Mutating a nanobody against a GFA family protein

The target is a GFA family protein from Pseudomonadota: MRYMGGCHCGNIEIEIDGELTAALSCNCSICSKKGALLWAVPHDRLKVRAVEEPARYLFNNHVIVHRFCAKCGMHPYGEDAAEQPGRSAYVNIRCLEEVDLASVPRVEFDGRSIL

The starting nanobody, numbered sequentially along its chain, is: EVQLVESGGGLVQAGESLRLSCAASGSIDEDAVIGWYRQPPGKQREGVAAILFYNFSFYAESVKGRFAISKANAKNTVYLQMNSLRPEDTAVYYCKVSQTNDSYWGQGTQVTVSS

A model of the two together, with the target as the first chain:
Amino acid sequence: MRYMGGCHCGNIEIEIDGELTAALSCNCSICSKKGALLWAVPHDRLKVRAVEEPARYLFNNHVIVHRFCAKCGMHPYGEDAAEQPGRSAYVNIRCLEEVDLASVPRVEFDGRSIL
Amino acid sequence: EVQLVESGGGLVQAGESLRLSCAASGSIDEDAVIGWYRQPPGKQREGVAAILFYNFSFYAESVKGRFAISKANAKNTVYLQMNSLRPEDTAVYYCKVSQTNDSYWGQGTQVTVSS
Repeated sequence: MRYMGGCHCGNIEIEIDGELTAALSCNCSICSKKGALLWAVPHDRLKVRAVEEPARYLFNNHVIVHRFCAKCGMHPYGEDAAEQPGRSAYVNIRCLEEVDLASVPRVEFDGRSIL
Repeated sequence: EVQLVESGGGLVQAGESLRLSCAASGSIDEDAVIGWYRQPPGKQREGVAAILFYNFSFYAESVKGRFAISKANAKNTVYLQMNSLRPEDTAVYYCKVSQTNDSYWGQGTQVTVSS
């Protein structure tokens, strides 16, 4: 199934092809602050279009790049920093169109303890 | 509803390998988050590795490149392959399964790495 989404101001548009069956609720320091519900997908399932390059933020071992819109501050996705086969993207499903968030099962991910 | 039993611990020399198993008494949901934690002597329990739905895995920095988490759904079993063991890996190791409404802990298995 194809999902569309992006930031609030239209700068960043995302398109994802896949099955959204559950979302990760991560308790790590950055995810708890932004309230993200994450959908982990193979990176080749994610297409990103932006007028201005999405801003980047890395913390804690610099293994995940958090991508956000510098104009409106929304965080549509993150991605593995290493550009290698098997690379993953982490889509914030709050930024997807026509998704009933209440209908998506949530599974706790203890990122604080592991990341 | 799900009971978890860890096995595979023991006493080994630094540089050796061990494989831990976590056997589940019932089916583990396809979208469950499965993690390994450890409690070193006199310290708080800490996260070691996690495997997510779509088989994405994460590792604590201290074990990255040495440990590998995997699952065998046909056997209801999760594994932790521990290579190049160090004395600081000495701990009781626990598996945890997180599902939509529930999480379950195993009782732990002792790993002791002598220098």

All structures and binding outcomes here are computed predictions, not measurements.

1. In the D31A/V33L variant, predicted recognition of the target is poorer than in the running best, the starting nanobody. In CDR1, Asp31 originally rests against target Ala22, and Val33 against target Val107. The variant has no reliable pose, so neither mutation can be singled out.

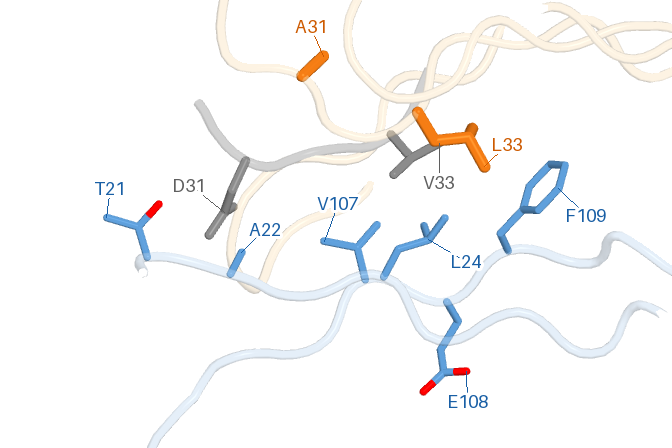
V33L and D31A near target Ala22 and Val107, with old side chains in gray, new ones in orange and target residues in blue. In every panel, a dashed line is a polar contact in that particular model; the text goes by what most predictions agree on, which may be fewer bonds.

2. For the F56S/Q99D variant, modelled binding improves. In CDR2, Phe56 lies against target Ala40, Val41, Pro42 and Ser88, whereas Ser56 hydrogen-bonds to target Asp80, Ser88 and Tyr90. A small hydroxyl side chain plausibly suits this polar cluster, although Asp99 in CDR3 also starts to graze target Arg106 and Val107. Binder Tyr54 picks up target Ala40 and Val41. Both mutations enter the running best.

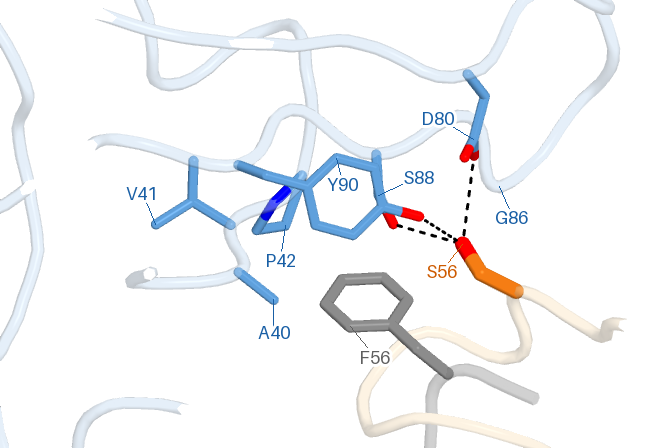
F56S with target Ala40, Asp80, Ser88 and Tyr90.

3. The predicted affinity of the V33I/S56L/D99K variant, set against the running best, comes out far behind. No dependable pose emerges. Leucine cannot make the side-chain hydrogen bonds of Ser56, and lysine puts a positive charge near target Arg106. Either could hurt, and the effect of enlarging Val33 beside target Val107 and Phe109 cannot be separated out.

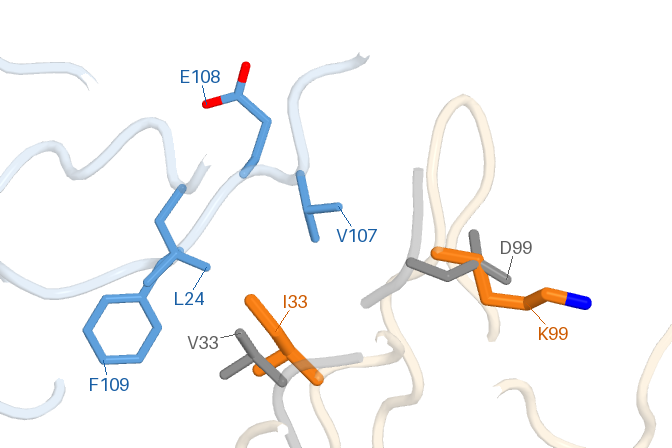
V33I and D99K near target Val107 and Phe109.

4. In the S56A/F58Y/S98L variant, computed recognition is much poorer than in the running best. The pose is again uncertain. Alanine removes the Ser56 hydroxyl, while tyrosine adds one where Phe58 of CDR2 meets the hydrophobic target residues Val63, Ile64, Phe109 and Leu115. Both may be mismatches; the replaced Ser98 only brushes the target.

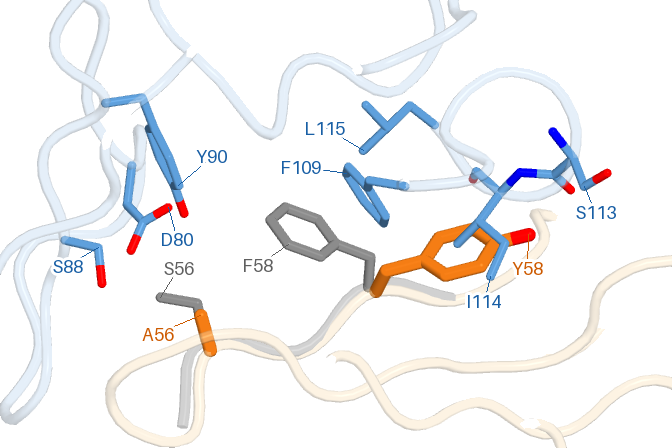
F58Y and S56A, laid onto the earlier pose, near target Asp80, Tyr90 and Phe109.

5. For the Y54T/S57T variant, binding is predicted to improve greatly. Thr54 keeps the tyrosine's contacts with target Ala40 and Val41, gives up Pro42 and adds a hydrogen bond to Ser88. Its methyl and hydroxyl groups seem to suit this mixed surface. Position 57 has no steady contact before or after, though it could still matter. Binder Leu52 gains target Tyr90, and binder Phe58 gains target Ile114. Both mutations are carried forward.

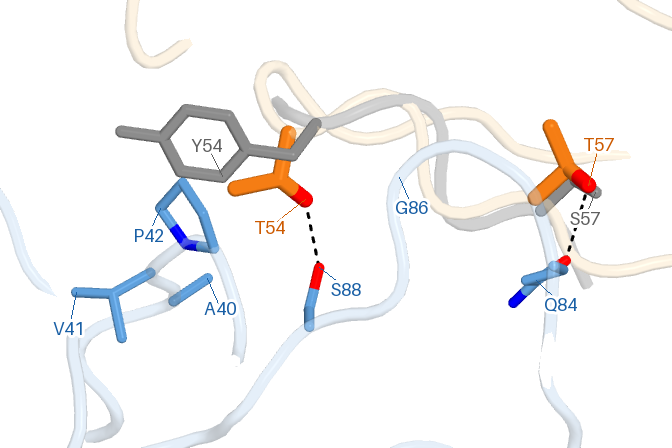
Y54T and S57T with target Ala40, Val41, Gln84 and Ser88.

6. The expected affinity of the F53L/F58G variant falls far behind that of the running best. Phe53 in CDR2 leans on target Ala40, while Phe58 spans a broad hydrophobic patch. The variant cannot be placed with confidence, and stripping the ring from that patch is a likely cause.

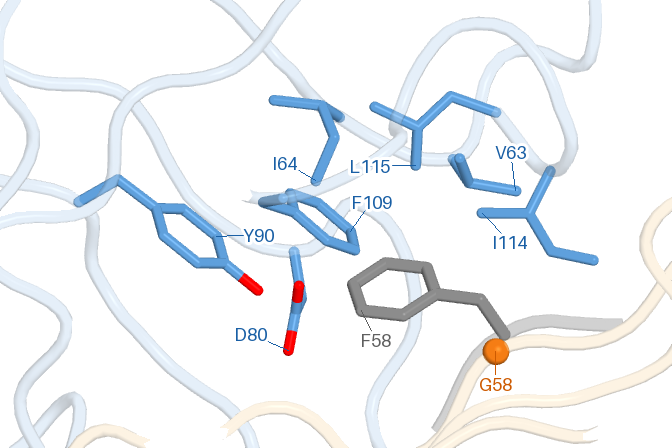
F58G, laid onto the earlier pose, with target Val63, Ile64, Phe109 and Leu115.

7. In the L52E/S56T/D99W variant, modelled recognition is far poorer than in the running best. Glu52 in CDR2 keeps target Leu24 but loses Tyr90, Thr56 lacks the serine's hydrogen bond to target Asp80, and Trp99 merely skims target Val107. The pose shifts, and binder Thr54 leaves target Ala40 and Val41. A charge on a hydrophobic surface and an extra methyl at position 56 may both be disruptive.

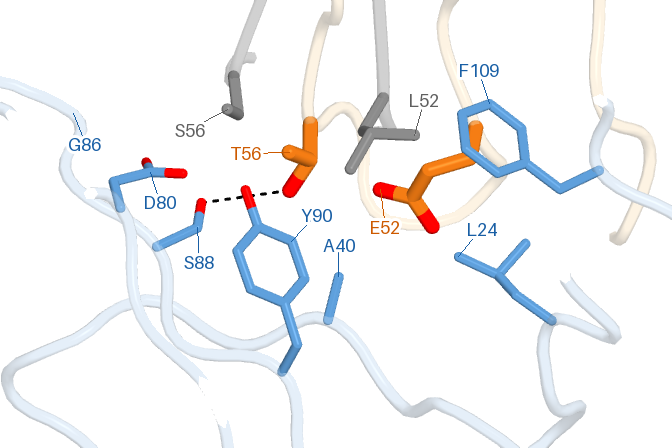
S56T and L52E with target Leu24, Asp80 and Tyr90.

8. For the L52V/T54V/S103T variant, predicted binding deteriorates sharply. Val52 trades target Tyr90 for Phe109, and Thr103 in CDR3 loses a marginal contact with target Glu108. Val54 has threonine's shape but makes no steady contact, suggesting that the hydroxyl helps seat the loop. The bond from binder Ser56 to target Asp80 also disappears.

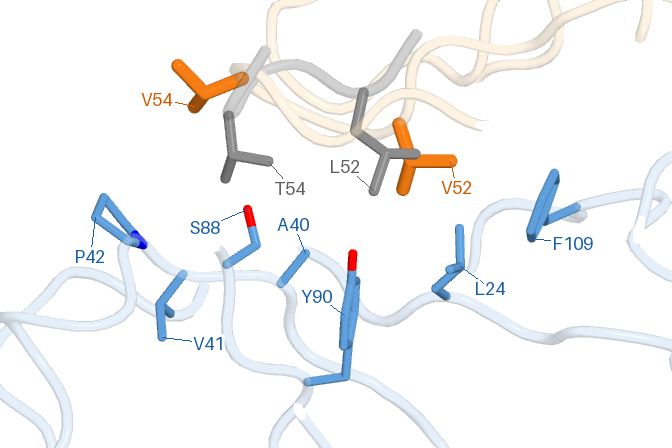
L52V and T54V with target Leu24, Ala40, Ser88 and Tyr90.

9. The computed affinity of the L52R/F53W variant comes out far behind that of the running best. Arginine brings a charge to where Leu52 meets target Leu24 and Tyr90, and tryptophan adds bulk beside target Ala40. Both could interfere, but there is no trustworthy pose to show how.

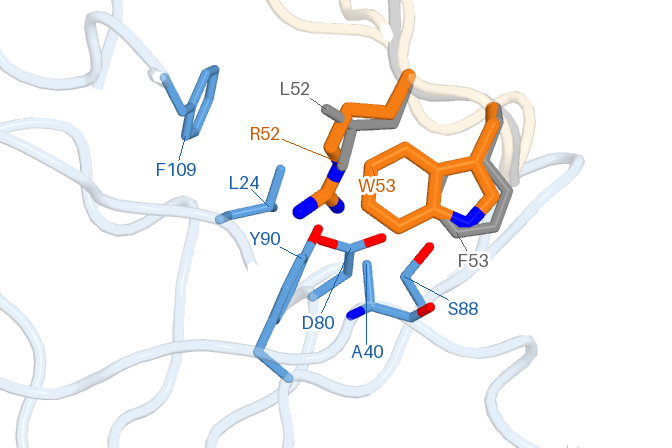
F53W and L52R, laid onto the earlier pose, near target Leu24, Ala40 and Tyr90.

10. In the L52F/T54L variant, recognition is predicted to be much poorer than in the running best. Phe52 keeps the leucine's partners and adds target Phe109. Leu54, however, touches target Val41 and Pro42, losing Ala40 and the bond to Ser88, and binder Ser56 releases target Asp80. The extra hydrophobic contact apparently fails to repay the lost hydrogen bonds.

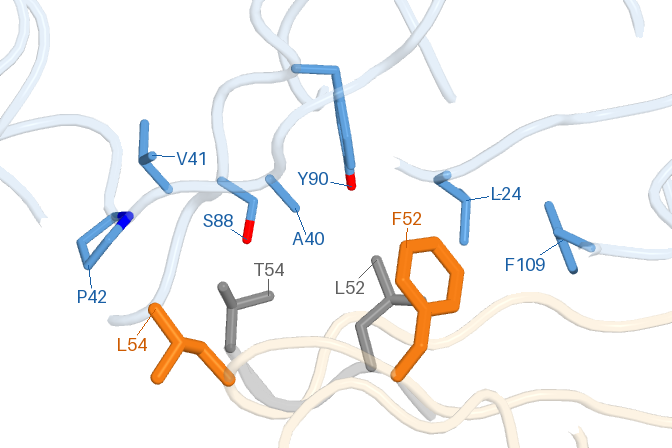
L52F and T54L with target Val41, Ser88, Tyr90 and Phe109.

11. For the V33I/I34G/F53H variant, computed binding improves. Ile33 retains target Val107 and Phe109, and position 34 in CDR1 stays off the interface. His53 still lies against target Ala40 and now hydrogen-bonds to its backbone, which a phenyl ring cannot do. Binder Asp31 gains target Thr21, Leu52 gains target Phe109, and the Thr57 backbone bonds to target Gln84. The three mutations share the credit and join the running best.

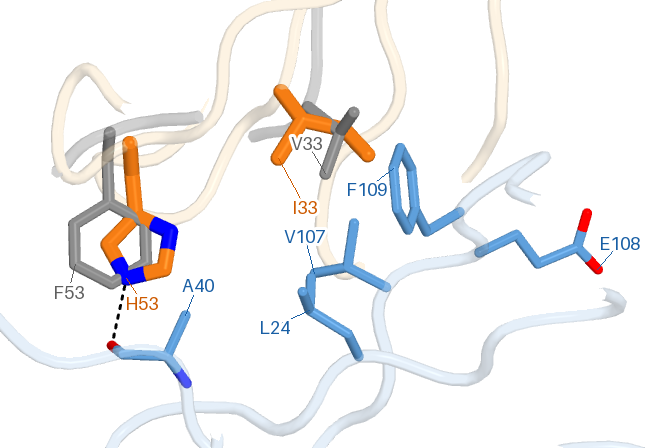
V33I and F53H with target Ala40, Val107 and Phe109.

12. The modelled affinity of the Y59W/T100W variant trails the running best by a wide margin. Tyr59 in CDR2 only grazes target Ile114, and Thr100 in CDR3 rests on target Pro105. Two tryptophans may be too bulky here, but the pose is too uncertain to tell.

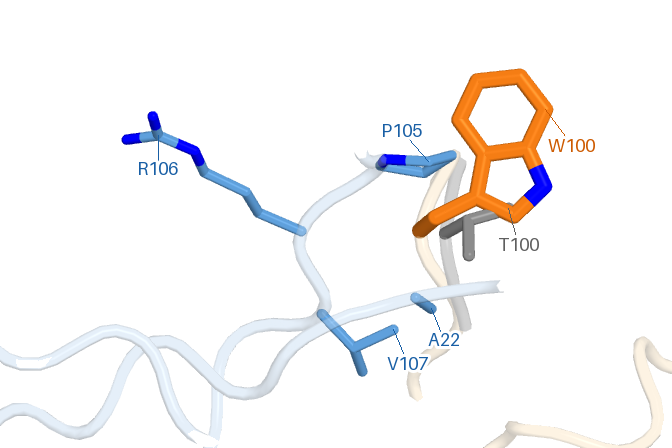
T100W near target Pro105, Arg106 and Val107.

13. In the I28L/T100Y variant, expected recognition is far poorer than in the running best. Position 28 in CDR1 makes no steady contact either way, and Tyr100 keeps target Pro105. Elsewhere, binder Asp31 loses packing on target Thr21, and the backbones of binder Ser56 and Thr57 lose bonds to target Gly86 and Gln84. Despite some new contacts, this suggests an indirect disturbance of the fit.

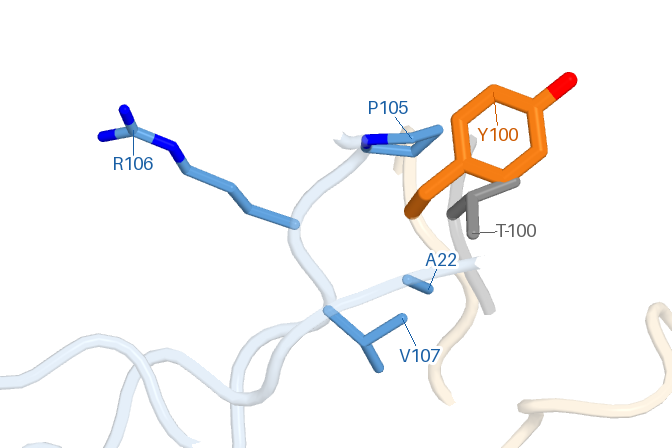
T100Y with target Ala22 and Pro105.

14. For the K96R/S98R variant, modelled binding deteriorates greatly. In CDR3, Arg96 only brushes target Asp110, as the lysine does, while Arg98 lies along target Glu108 and bonds to its backbone. Binder Leu52 loses target Leu24, and Ser56 exchanges its bond to target Tyr90 for bonds to Gly86 and Ser88. These mixed changes do not clearly explain the drop.

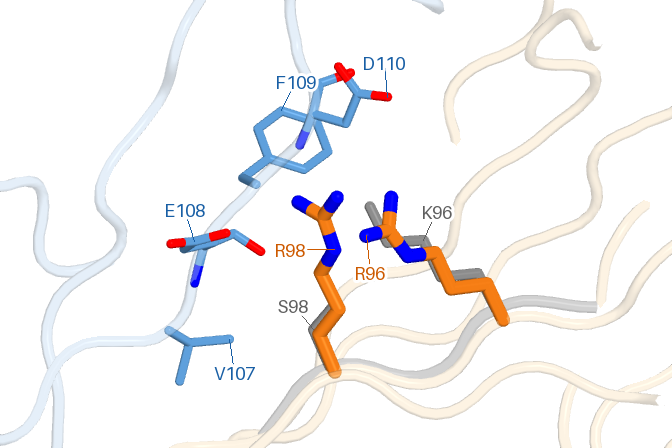
S98R and K96R with target Glu108 and Asp110.

15. The predicted affinity of the T54R/F58L variant comes out well behind that of the running best. Arg54 abandons target Ala40, Val41 and Ser88 for the backbone of Glu19, and binder His53 loses target Ala40. Leu58 keeps target Phe109 and Leu115 but no longer reaches Val63, Ile64 or Ile114. Arginine seems ill fitted to the threonine's site, and leucine too small for the patch.

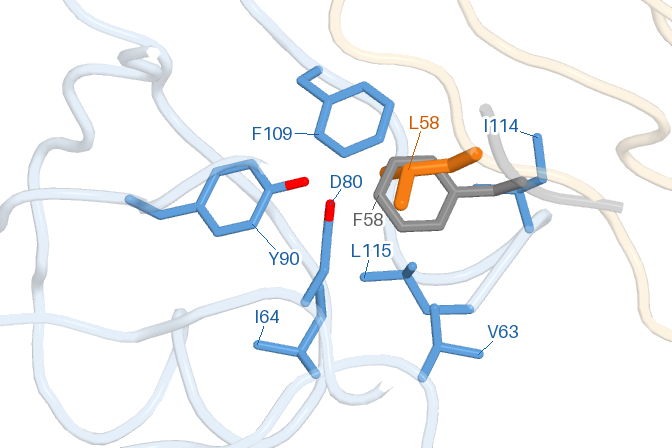
F58L with target Val63, Ile64, Phe109, Ile114 and Leu115.

16. In the N55I/S98L/T100D variant, computed recognition is much poorer than in the running best. Asn55 in CDR2 skims the target loop from Gln84 to Gly86, Ser98 skims target Val107 and Glu108, and Thr100 sits on target Pro105. No reliable pose results, and these light contacts leave the reason open.

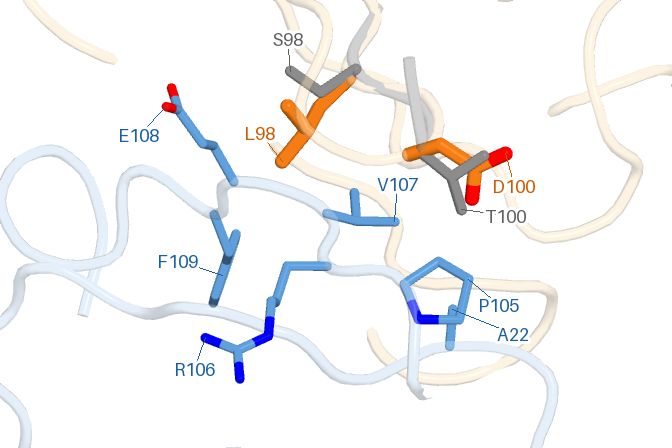
T100D and S98L, laid onto the earlier pose, near target Pro105, Val107 and Glu108.

17. For the D31R/T57S/T100R variant, binding is expected to deteriorate markedly. Arg31 still bonds to target Thr21 but loses Ala22, which Arg100 now touches along with Pro105. Ser57 loses both of the threonine's hydrogen bonds to target Gln84, and binder Ser56 loses its bonds to target Gly86 and Tyr90. Loosening this polar network may account for the result.

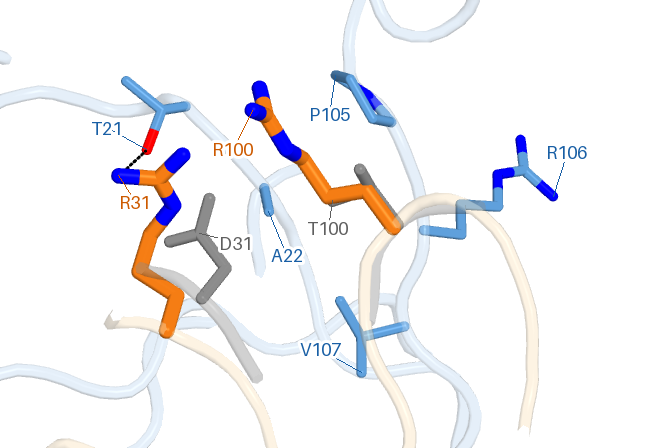
T100R and D31R with target Thr21, Ala22 and Pro105.

18. The computed affinity of the A50G/T57I/S98E variant comes out behind that of the running best. Position 50 in CDR2 remains a marginal contact, and Glu98 settles against target Glu108, pairing like charges. Ile57 loses the bonds to target Gln84, and binder Ser56 its backbone bond to target Gly86. Since serine also lets go of Gln84, position 57 may need both threonine's branch and its hydroxyl.

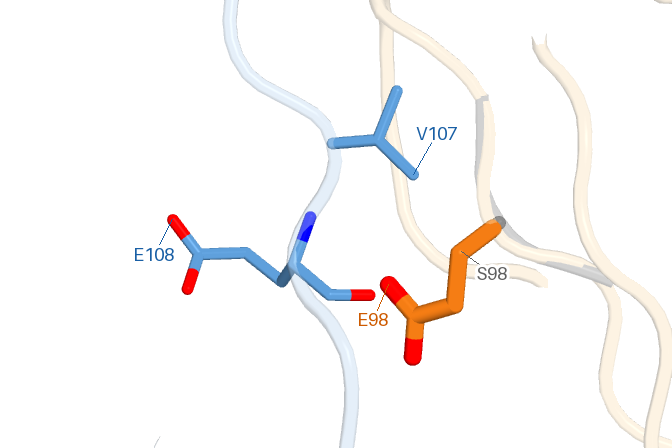
S98E with target Val107 and Glu108.

19. In the D31V/D99T variant, predicted recognition is poorer than in the running best. Val31 loses the aspartate's hydrogen bond to target Thr21 and its packing on Thr21 and Ala22. Thr99 no longer grazes target Arg106. These losses seem to outweigh new bonds from binder Ser56 to target Gly86 and Ser88.

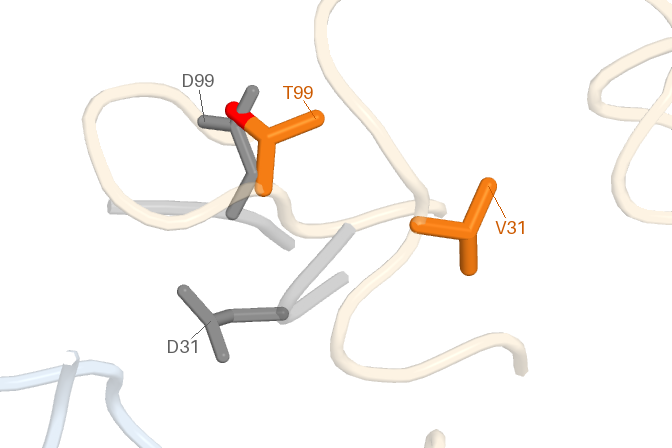
D31V and D99T, with the old binder laid onto the new pose and no target residue close enough to draw.

The overall best is design 11, carrying V33I, I34G, F53H, Y54T, F56S, S57T and Q99D. Its modelled interface is confident, and it is predicted to bind far better than the starting nanobody: EVQLVESGGGLVQAGESLRLSCAASGSIDEDAIGGWYRQPPGKQREGVAAILHTNSTFYAESVKGRFAISKANAKNTVYLQMNSLRPEDTAVYYCKVSDTNDSYWGQGTQVTVSS

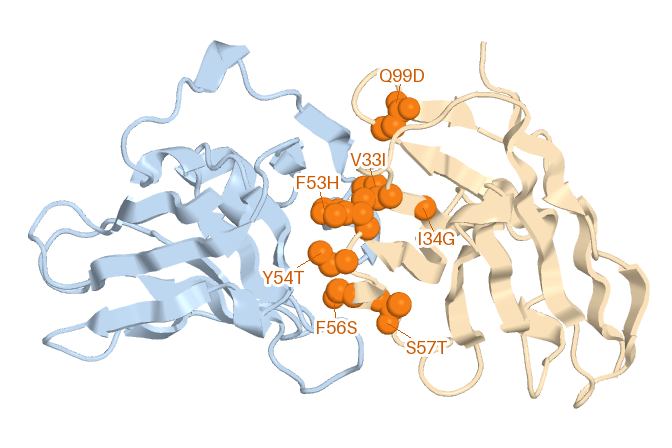
The final complex, with the target in pale blue, the binder in pale orange and side chains that differ from the start as orange spheres.

The predictions favor a binder whose CDR2 combines compact polar residues with hydrophobic flanks. The polar center is His53 against the backbone of target Ala40, Thr54 bonding to target Ser88, Ser56 to target Asp80, Gly86 and Tyr90, and Thr57 to target Gln84. On the flanks, Leu52 covers target Leu24, Tyr90 and Phe109, and Phe58 spreads an aromatic ring over target Val63, Ile64, Phe109, Ile114 and Leu115. Support comes from binder Asp31 at target Thr21, Ile33 at target Val107 and Phe109, framework Tyr37 at target Asp110, and Thr100 at target Pro105.

The predictions disfavor losing the hydroxyls at binder positions 54, 56 and 57, placing a charge at 52, shrinking Phe58, and adding bulk or charge at 100. Because every design changes several residues at once, these preferences are inferred from combinations rather than isolated mutations.